# Nanobody replacements against a DNA binding HTH domain-containing protein

Target sequence: MHFAERFSLGVTTPAKTVPVPDDQATLPKRLERYEASLIRETLAAHNGDVQQTLESLGIPRKTFYDKMQRHGINRSDYKSEA

Starting nanobody (VHH) sequence: QVQLVESGGGLVQAGGSLRLSCGASGTSDIPNLMGWYRQASGKQRELVASITRLGIIRYADSVKGRFTISRDNAKNTVYLQMNSLKPEDTAVYYCKALLEIYYRLHPYWGQGTQVTVSS

Backbone model:
């Protein structure tokens, strides 16, 4: 159980909450979540290699970095996934 | 509780074939990535093959052309067809799955299945 990830008990700042998937989310919101999920898994498949990830996803480098920033995805979190 | 169960390992003569299977249970989600890693005695665990939900496949150079990975998302099962086996393929083969929970990919590992290739 990862209470610390959902509820940061004992910290002086408000606890960060990770949204639970909402089955009633609008189509645009569902597409945003799916896009981020695809980027994460493709980064994981390539151990964080940006060039291989871009080629697999079929998107330009600038677009890829814009999406990474928008979704809060950090490629360094995927460098150890083999 | 997510669990991965491998099957299909064993002893085989060089040049032979084996098919490994790994089923994921304890989740209704389709794993973002499934794959196979192996660890030979005294060596570090290494990627053998992986496949994503979109079908993005990666192979280790040492197995390209001999091994084929596939998955059946309806059964949450990944397969590794191993042909033209060599003694250097001898290792414990581990199934791996990545599942996204709260915007993070979480790894799950099977217990491993021994593959032994005799000359």
């Amino acid at each position: 159980m990862h209470f610390a990830e959902r509820f940061s008990l004992g910290v002086t700042t408000p606890a960060k909450t990770v949204p639970v998937p909402d089955d009633q989310a609008t189509l645009p919101k569902r597409l945003e979540r799916y896009e981020a999920s695809l980027i994460r898994e493709t980064l994981a498949a390539h151990n964080g290699d940006v060039q291989q990830t871009l080629e697999s996803l079929g998107i330009p480098r600038k677009t890829f970095y814009d999406k990474m920033q928008r979704h809060g995805i950090n490629r360094s979190d995927y460098k150890s996934e083999a | 509780q997510v669990q991965l169960v491998e099957s299909g390992g064993g002893l085989v003569q060089a040049g032979g074939s084996l098919r490994l299977s790994c089923g994921a249970s304890g989740t209704s989600d389709i794993p973002n990535l499934m794959g196979w890693y192996r660890q030979a005695s005294g060596k570090q665990r290494e990627l053998v093959a992986s496949i994503t939900r979109l079908g993005i496949i990666r192979y280790a150079d040492s197995v390209k052309g001999r091994f084929t990975i596939s998955r059946d998302n309806a059964k949450n099962t990944v397969y590794l067809q191993m042909n033209s086996l060599k003694p250097e393929d001898t290792a414990v083969y581990y199934c791996k799955a990545l599942l996204e929970i709260y915007y993070r990919l979480h790894p799950y590992w099977g217990q491993g299945t021994q593959v032994t290739v005799s000359s």

The target is a DNA binding HTH domain-containing protein from Pseudomonadota, or possibly one domain of it. The site lies on its helices and includes Tyr34, Ser37, Leu38, Arg40, Glu41, Thr42, Ala44, Ala45, His46, Ser56, Leu57 and Tyr78.

All structures and effects described here are computed, and none has been confirmed by experiment. Every replacement is in the binder, and each variant is built on and compared with the best design so far. Numbering is sequential along each chain, with no antibody scheme applied.

## R58Q and Y103E

Q: How does the starting design respond to R58Q in CDR2 together with Y103E in CDR3?

A: Predicted binding is improved, and both replacements are carried forward. Arg58 hydrogen-bonds to the backbone of target Ala45, whereas Gln58 bonds to target His46. Glu103 keeps the tyrosine's packing and backbone hydrogen bond with target Arg40 but gives up target Pro19. The binder also shifts, and its Lys96 loses a salt bridge to target Glu81. Neither replacement can be credited alone.

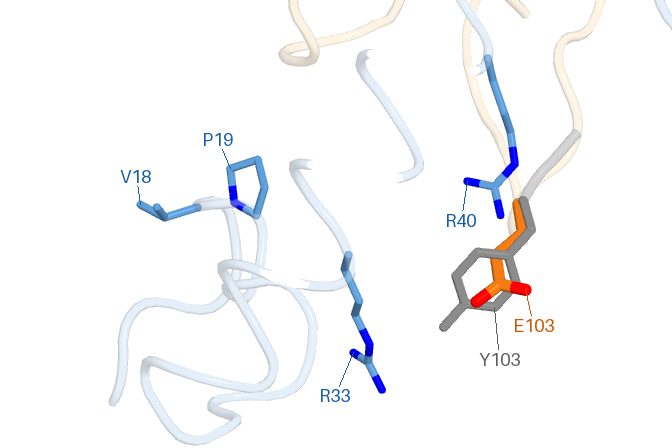
Y103E near target Pro19 and Arg40, with the old side chain gray, the new one orange and target residues blue. The close-ups each come from a single predicted structure, whose polar contacts are dashed; only those that persist from model to model count as bonds in the text.

## N32R

Q: What follows when N32R puts a long, positive side chain in CDR1?

A: A large loss is predicted, so Asn32 stays. The asparagine hydrogen-bonds to target Ser37 and Glu41, while the arginine variant cannot be placed reliably. Binder Arg53 already forms a salt bridge with that glutamate, so a second arginine may crowd or repel the first.

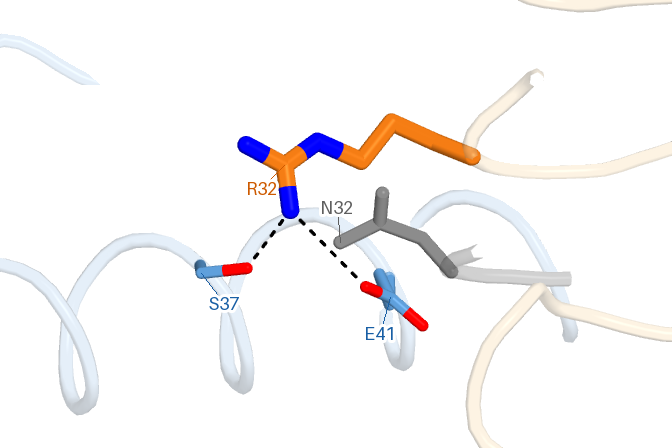
N32R beside target Ser37 and Glu41.

## S28L and L33K

Q: What is the effect of pairing S28L with L33K in CDR1?

A: The pair is expected to reduce affinity sharply and is dropped. Binder Ser28 has no steady contact, Leu33 rests against target Ala45, and the variant has no dependable binding mode. A lysine charge would plausibly suit alanine's methyl group poorly, though S28L may contribute too.

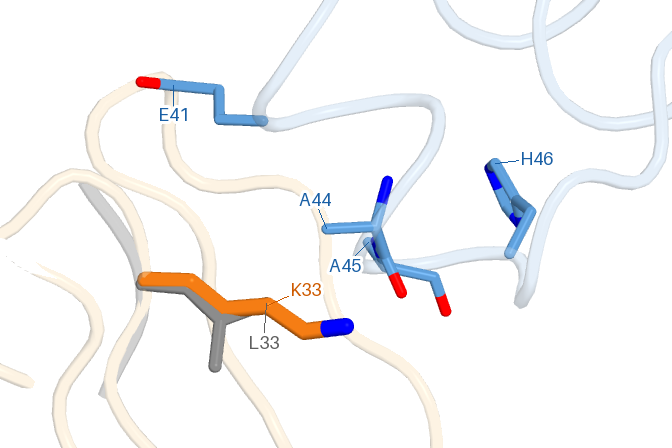
L33K overlaid on the earlier pose, near target Glu41, Ala44, Ala45 and His46.

## R53H and L105Q

Q: How does the design fare with R53H in CDR2 and L105Q in CDR3?

A: Predicted binding is greatly reduced, and neither is kept. Binder Arg53 hydrogen-bonds to target Ser37 and pairs with Glu41, while binder Leu105 lies against target Arg40 and Tyr78. The variant's placement is uncertain. Histidine is shorter than arginine and mostly neutral, and glutamine makes a nonpolar contact polar, so either could be responsible.

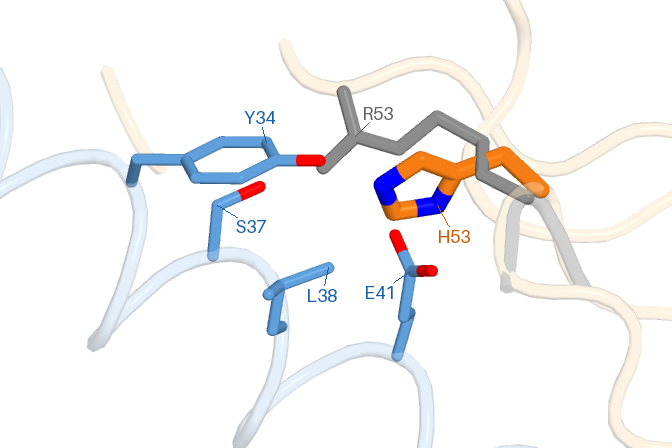
R53H overlaid on the earlier pose, with target Tyr34, Ser37, Leu38 and Glu41.

## I56T

Q: What does the smaller, more polar side chain of I56T do in CDR2?

A: It is predicted to diminish binding, so Ile56 remains. Isoleucine packs against target Thr42 and Ser56. Threonine instead hydrogen-bonds to that serine, and binder Gln58 gains packing against target His46. These additions apparently fail to make up for the lost nonpolar contact.

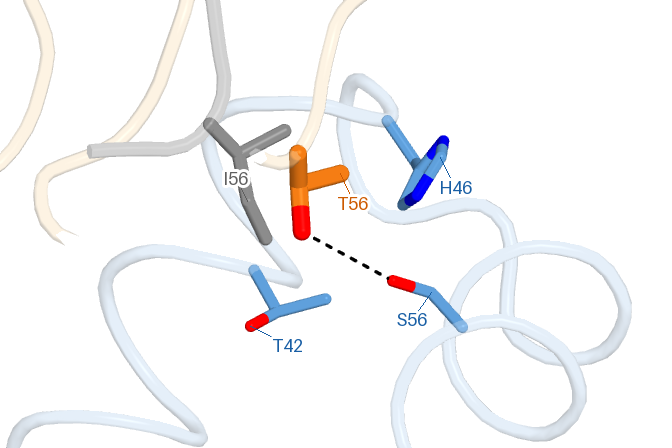
I56T among target Thr42, His46 and Ser56.

## L105F

Q: What happens when L105F brings an aromatic ring into CDR3?

A: The result is a large predicted loss, and Leu105 is retained. Leucine fits against target Arg40 and Tyr78, but no convincing complex emerges with phenylalanine. Both are hydrophobic, which suggests that size and shape matter here.

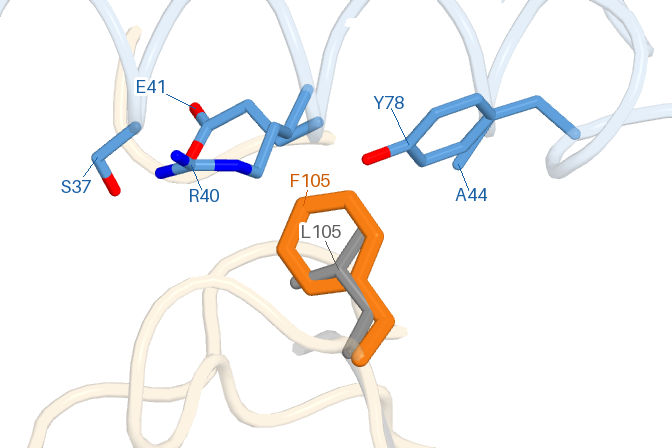
L105F superimposed on the earlier pose, near target Arg40, Ala44 and Tyr78.

## R53T

Q: How does R53T, which puts a short, neutral side chain in CDR2, affect the design?

A: It is expected to enhance affinity and joins the best design so far. Arginine's salt bridge to target Glu41 and hydrogen bond to target Ser37 disappear. Thr53 keeps the packing and backbone hydrogen bond with Glu41 and bonds to it through its hydroxyl, while binder Leu54 gains a backbone hydrogen bond to the same glutamate. A compact side chain may let the loop settle around the carboxylate.

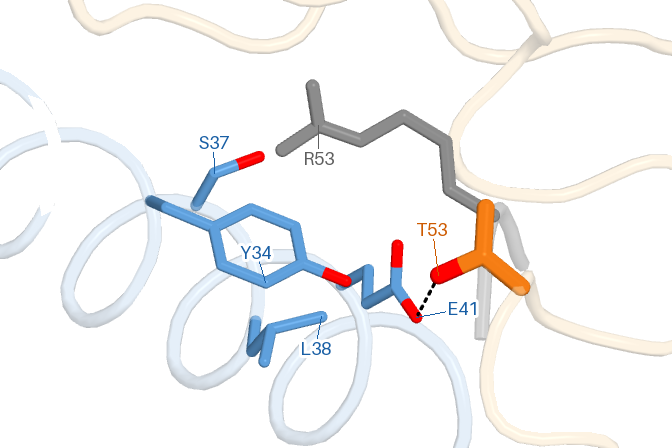
R53T with target Tyr34, Ser37, Leu38 and Glu41.

## T53L and L98Y

Q: What comes of combining T53L in CDR2 with L98Y in CDR3?

A: Predicted binding falls steeply, and the pair is discarded. Binder Thr53 hydrogen-bonds to target Glu41, whereas binder Leu98 only grazes target Ala44. The variant has no trustworthy pose. Losing the threonine hydroxyl or adding tyrosine's bulk could each explain the result.

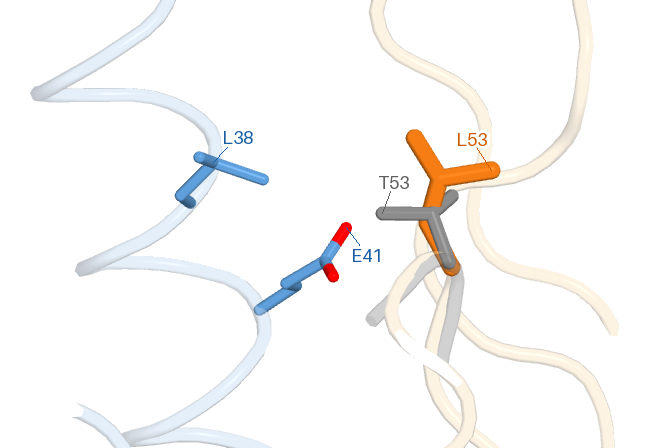
T53L overlaid on the earlier pose, beside target Leu38 and Glu41.

## L54H

Q: What is the outcome of placing a polar ring in CDR2 with L54H?

A: Predicted binding is much reduced, so Leu54 stays. Leucine packs against target Leu38 and makes a backbone hydrogen bond to target Glu41. Histidine keeps both and adds contacts, including a hydrogen bond to target Tyr34. However, the binder moves, and its Thr53 loses its hydrogen bonds and packing with Glu41. That disruption probably outweighs the additions.

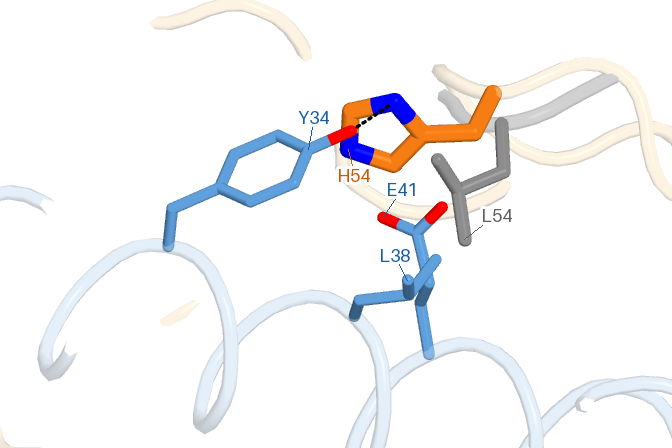
L54H with the old binder overlaid on the new pose, near target Tyr34, Leu38 and Glu41.

## N32R with Thr53 present

Q: What does N32R do in CDR1 of the binder that carries Thr53?

A: Here it is predicted to boost binding and is carried forward. The hydrogen bonds from Asn32 to target Ser37 and Glu41 give way to arginine packing against both and a salt bridge with Glu41. This variant differs from the earlier N32R variant only at position 53, suggesting that the glutamate's surroundings accommodate one positive side chain more readily than two.

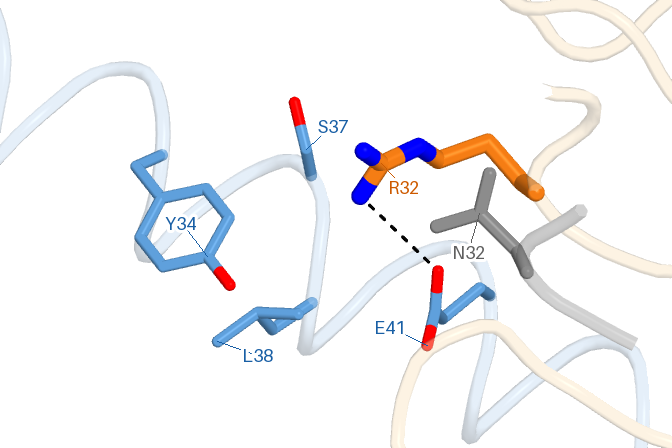
N32R among target Tyr34, Ser37, Leu38 and Glu41.

## T53K

Q: How does the design respond when T53K adds a positive charge to CDR2?

A: A large loss is predicted, and Thr53 is kept. Threonine hydrogen-bonds to target Glu41, while the lysine variant finds no reliable position. Lysine lacks the hydroxyl and may compete with binder Arg32, echoing the earlier combination of Arg32 and Arg53.

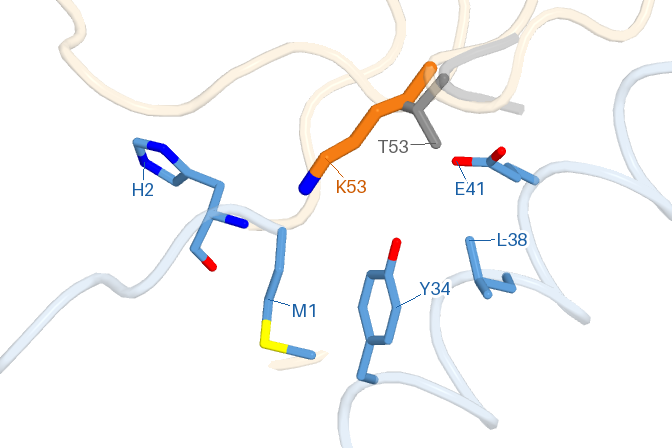
T53K superimposed on the earlier pose, near target Tyr34, Leu38 and Glu41.

## Q58E

Q: What follows when Q58E turns a CDR2 amide into a carboxylate?

A: It is expected to reduce affinity greatly and is not adopted. Gln58 hydrogen-bonds to target His46, and the variant's contacts cannot be assigned with confidence. The two side chains are similar in shape, so the negative charge is the likelier cause.

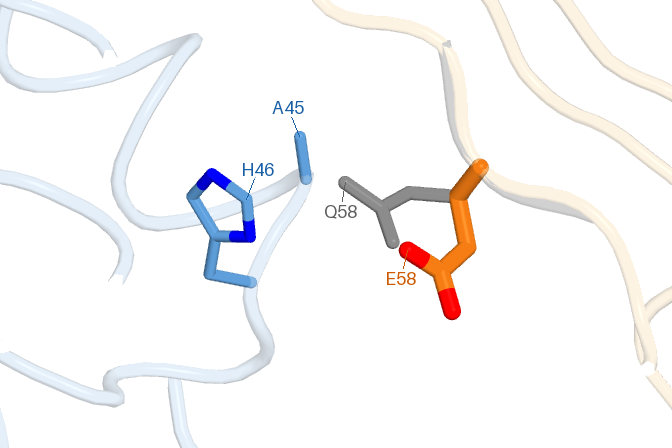
Q58E overlaid on the earlier pose, beside target Ala45 and His46.

## D29T and Q58V

Q: What is the effect of D29T in CDR1 together with Q58V in CDR2?

A: Predicted binding is essentially unchanged, and the best design so far stands. Neither Asp29 nor Thr29 touches the target steadily. The pose shifts, and Val58 packs against target Ala45 in place of glutamine's hydrogen bond to target His46. That bond therefore seems replaceable, although the two replacements could be offsetting each other.

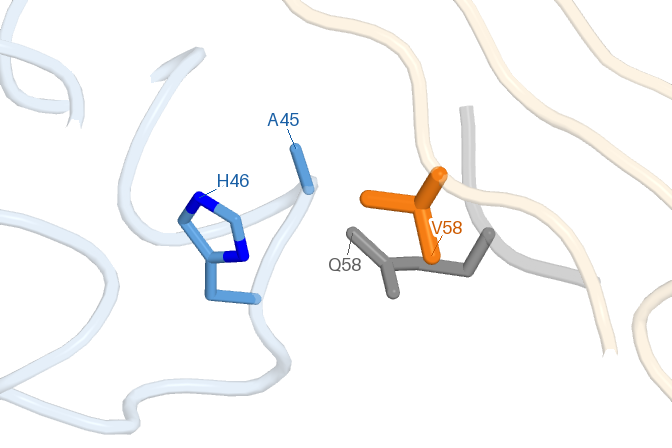
Q58V beside target Ala45 and His46.

## L33F

Q: What happens when L33F enlarges a hydrophobic side chain in CDR1?

A: Binding is predicted to diminish sharply, so Leu33 remains. Leucine sits against target Ala45, whereas phenylalanine yields no credible arrangement. The space against this helix may be too tight for a rigid ring.

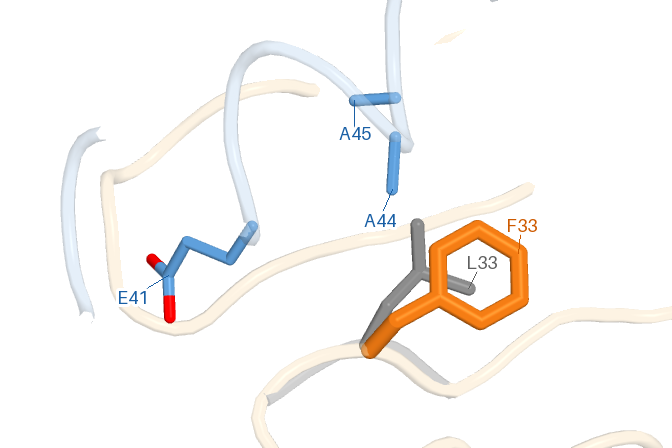
L33F overlaid on the earlier pose, with target Glu41, Ala44 and Ala45.

## T52V

Q: How does T52V, exchanging a hydroxyl for a methyl group in CDR2, turn out?

A: It brings a large predicted loss and is set aside. Thr52 packs against target Glu41 and, since Arg32 was adopted, hydrogen-bonds to it. The valine variant cannot be positioned with confidence. Because valine nearly matches threonine in shape, the hydroxyl is probably what matters.

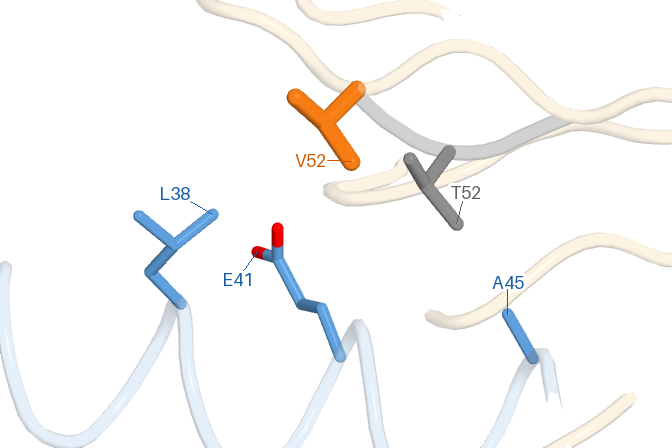
T52V near target Leu38, Glu41 and Ala45.

## E100H

Q: What does removing a negative charge from CDR3 with E100H do?

A: Predicted binding is strongly reduced, and Glu100 stays. The glutamate forms a salt bridge with target Arg40 and both packs against and hydrogen-bonds to target Ser37. With histidine, the complex is poorly defined, plausibly because the ring cannot supply that charge pairing.

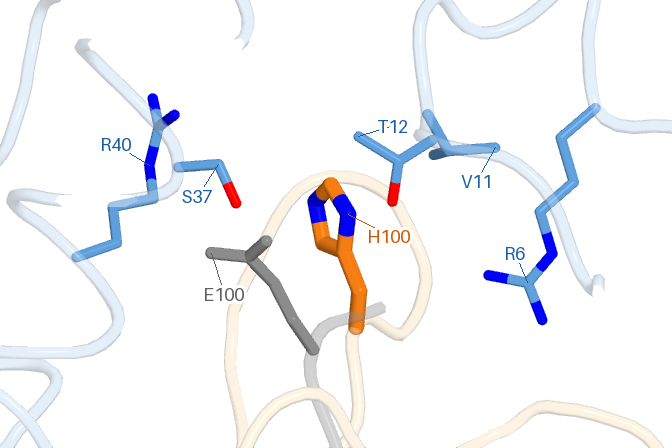
E100H with target Arg6, Val11, Thr12, Ser37 and Arg40.

## Y102I

Q: How does the design fare when Y102I trades a CDR3 ring for a branched chain?

A: Predicted binding stays about level, so Tyr102 is retained. The tyrosine lies against target Val18, Pro19 and Val20 in the starting design but has no steady partner in the best design so far. Ile102 meets target Leu9 in a shifted pose. Such contacts outside the helical site appear to count for little.

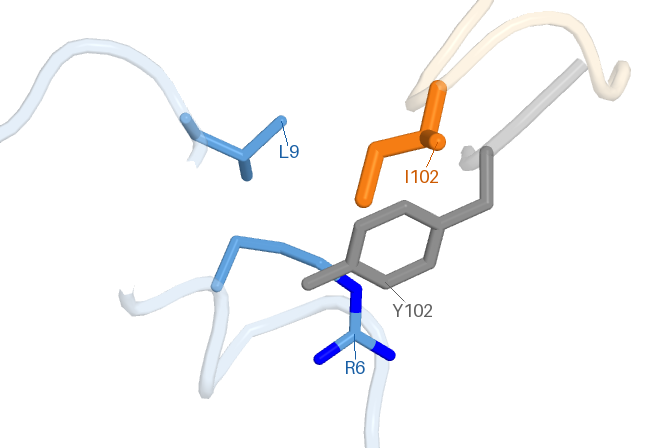
Y102I near target Arg6 and Leu9.

## L54I and E103N

Q: What results from L54I in CDR2 combined with E103N in CDR3?

A: Expected affinity is about the same, and neither is carried forward. Ile54 preserves leucine's packing against target Leu38 but lacks its backbone hydrogen bond to target Glu41. Asn103, like the glutamate, packs against target Arg40 and makes a backbone hydrogen bond with it. A negative charge at binder position 103 thus seems unnecessary.

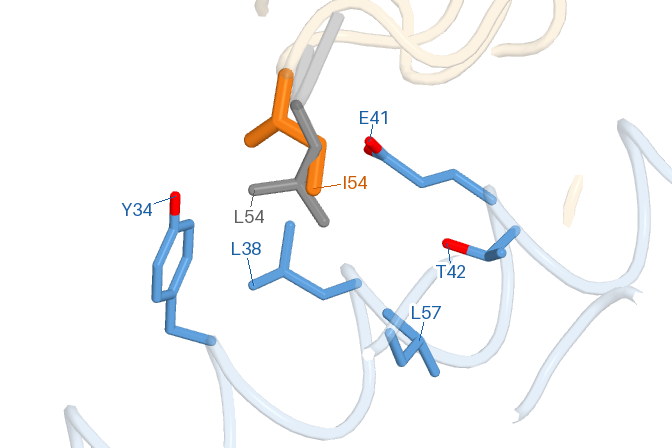
L54I among target Tyr34, Leu38, Glu41, Thr42 and Leu57.

## The final design

The best design overall carries N32R, R53T, Q58 from R58Q, and Glu103 from Y103E. Its predicted binding is greatly improved over the start, and its interface is modelled with moderate confidence.

Final sequence: QVQLVESGGGLVQAGGSLRLSCGASGTSDIPRLMGWYRQASGKQRELVASITTLGIIQYADSVKGRFTISRDNAKNTVYLQMNSLKPEDTAVYYCKALLEIYERLHPYWGQGTQVTVSS

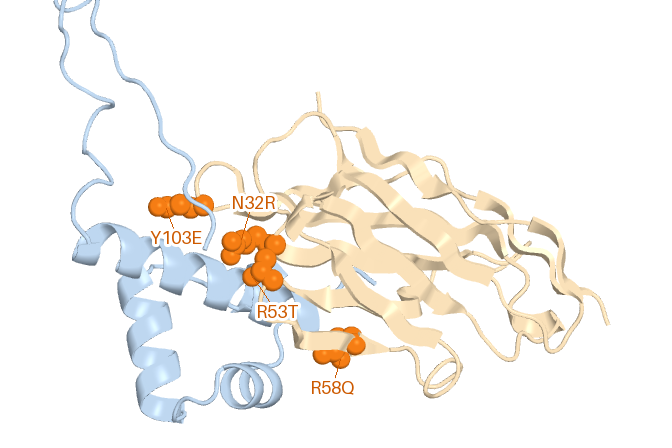
The whole final complex, with the target pale blue, the binder pale orange and side chains that differ from the start as orange spheres.

## What this target wants from a binder

The predictions favor a polar network around target Glu41, built from small hydroxyl side chains at binder positions 52 and 53, backbone hydrogen bonds from CDR2, and an arginine at 32. They also favor an acidic side chain at binder position 100, facing target Ser37 and Arg40.

Around these, medium-sized aliphatic side chains are preferred: Leu33 against target Ala45, leucine or isoleucine at 54 against target Leu38, Ile56 against target Thr42 and Ser56, and Leu105 against target Arg40 and Tyr78. Binder position 58 appears to suit neutral glutamine or valine, while 29, 102 and 103 tolerate the replacements tried.

In the binder, the predictions argue against positive charges at both 32 and 53, phenylalanine at 33 or 105, histidine at 54, a small polar residue at 56, and a negative charge at 58. They also disfavor removing the hydroxyl at 52 or the carboxylate at 100.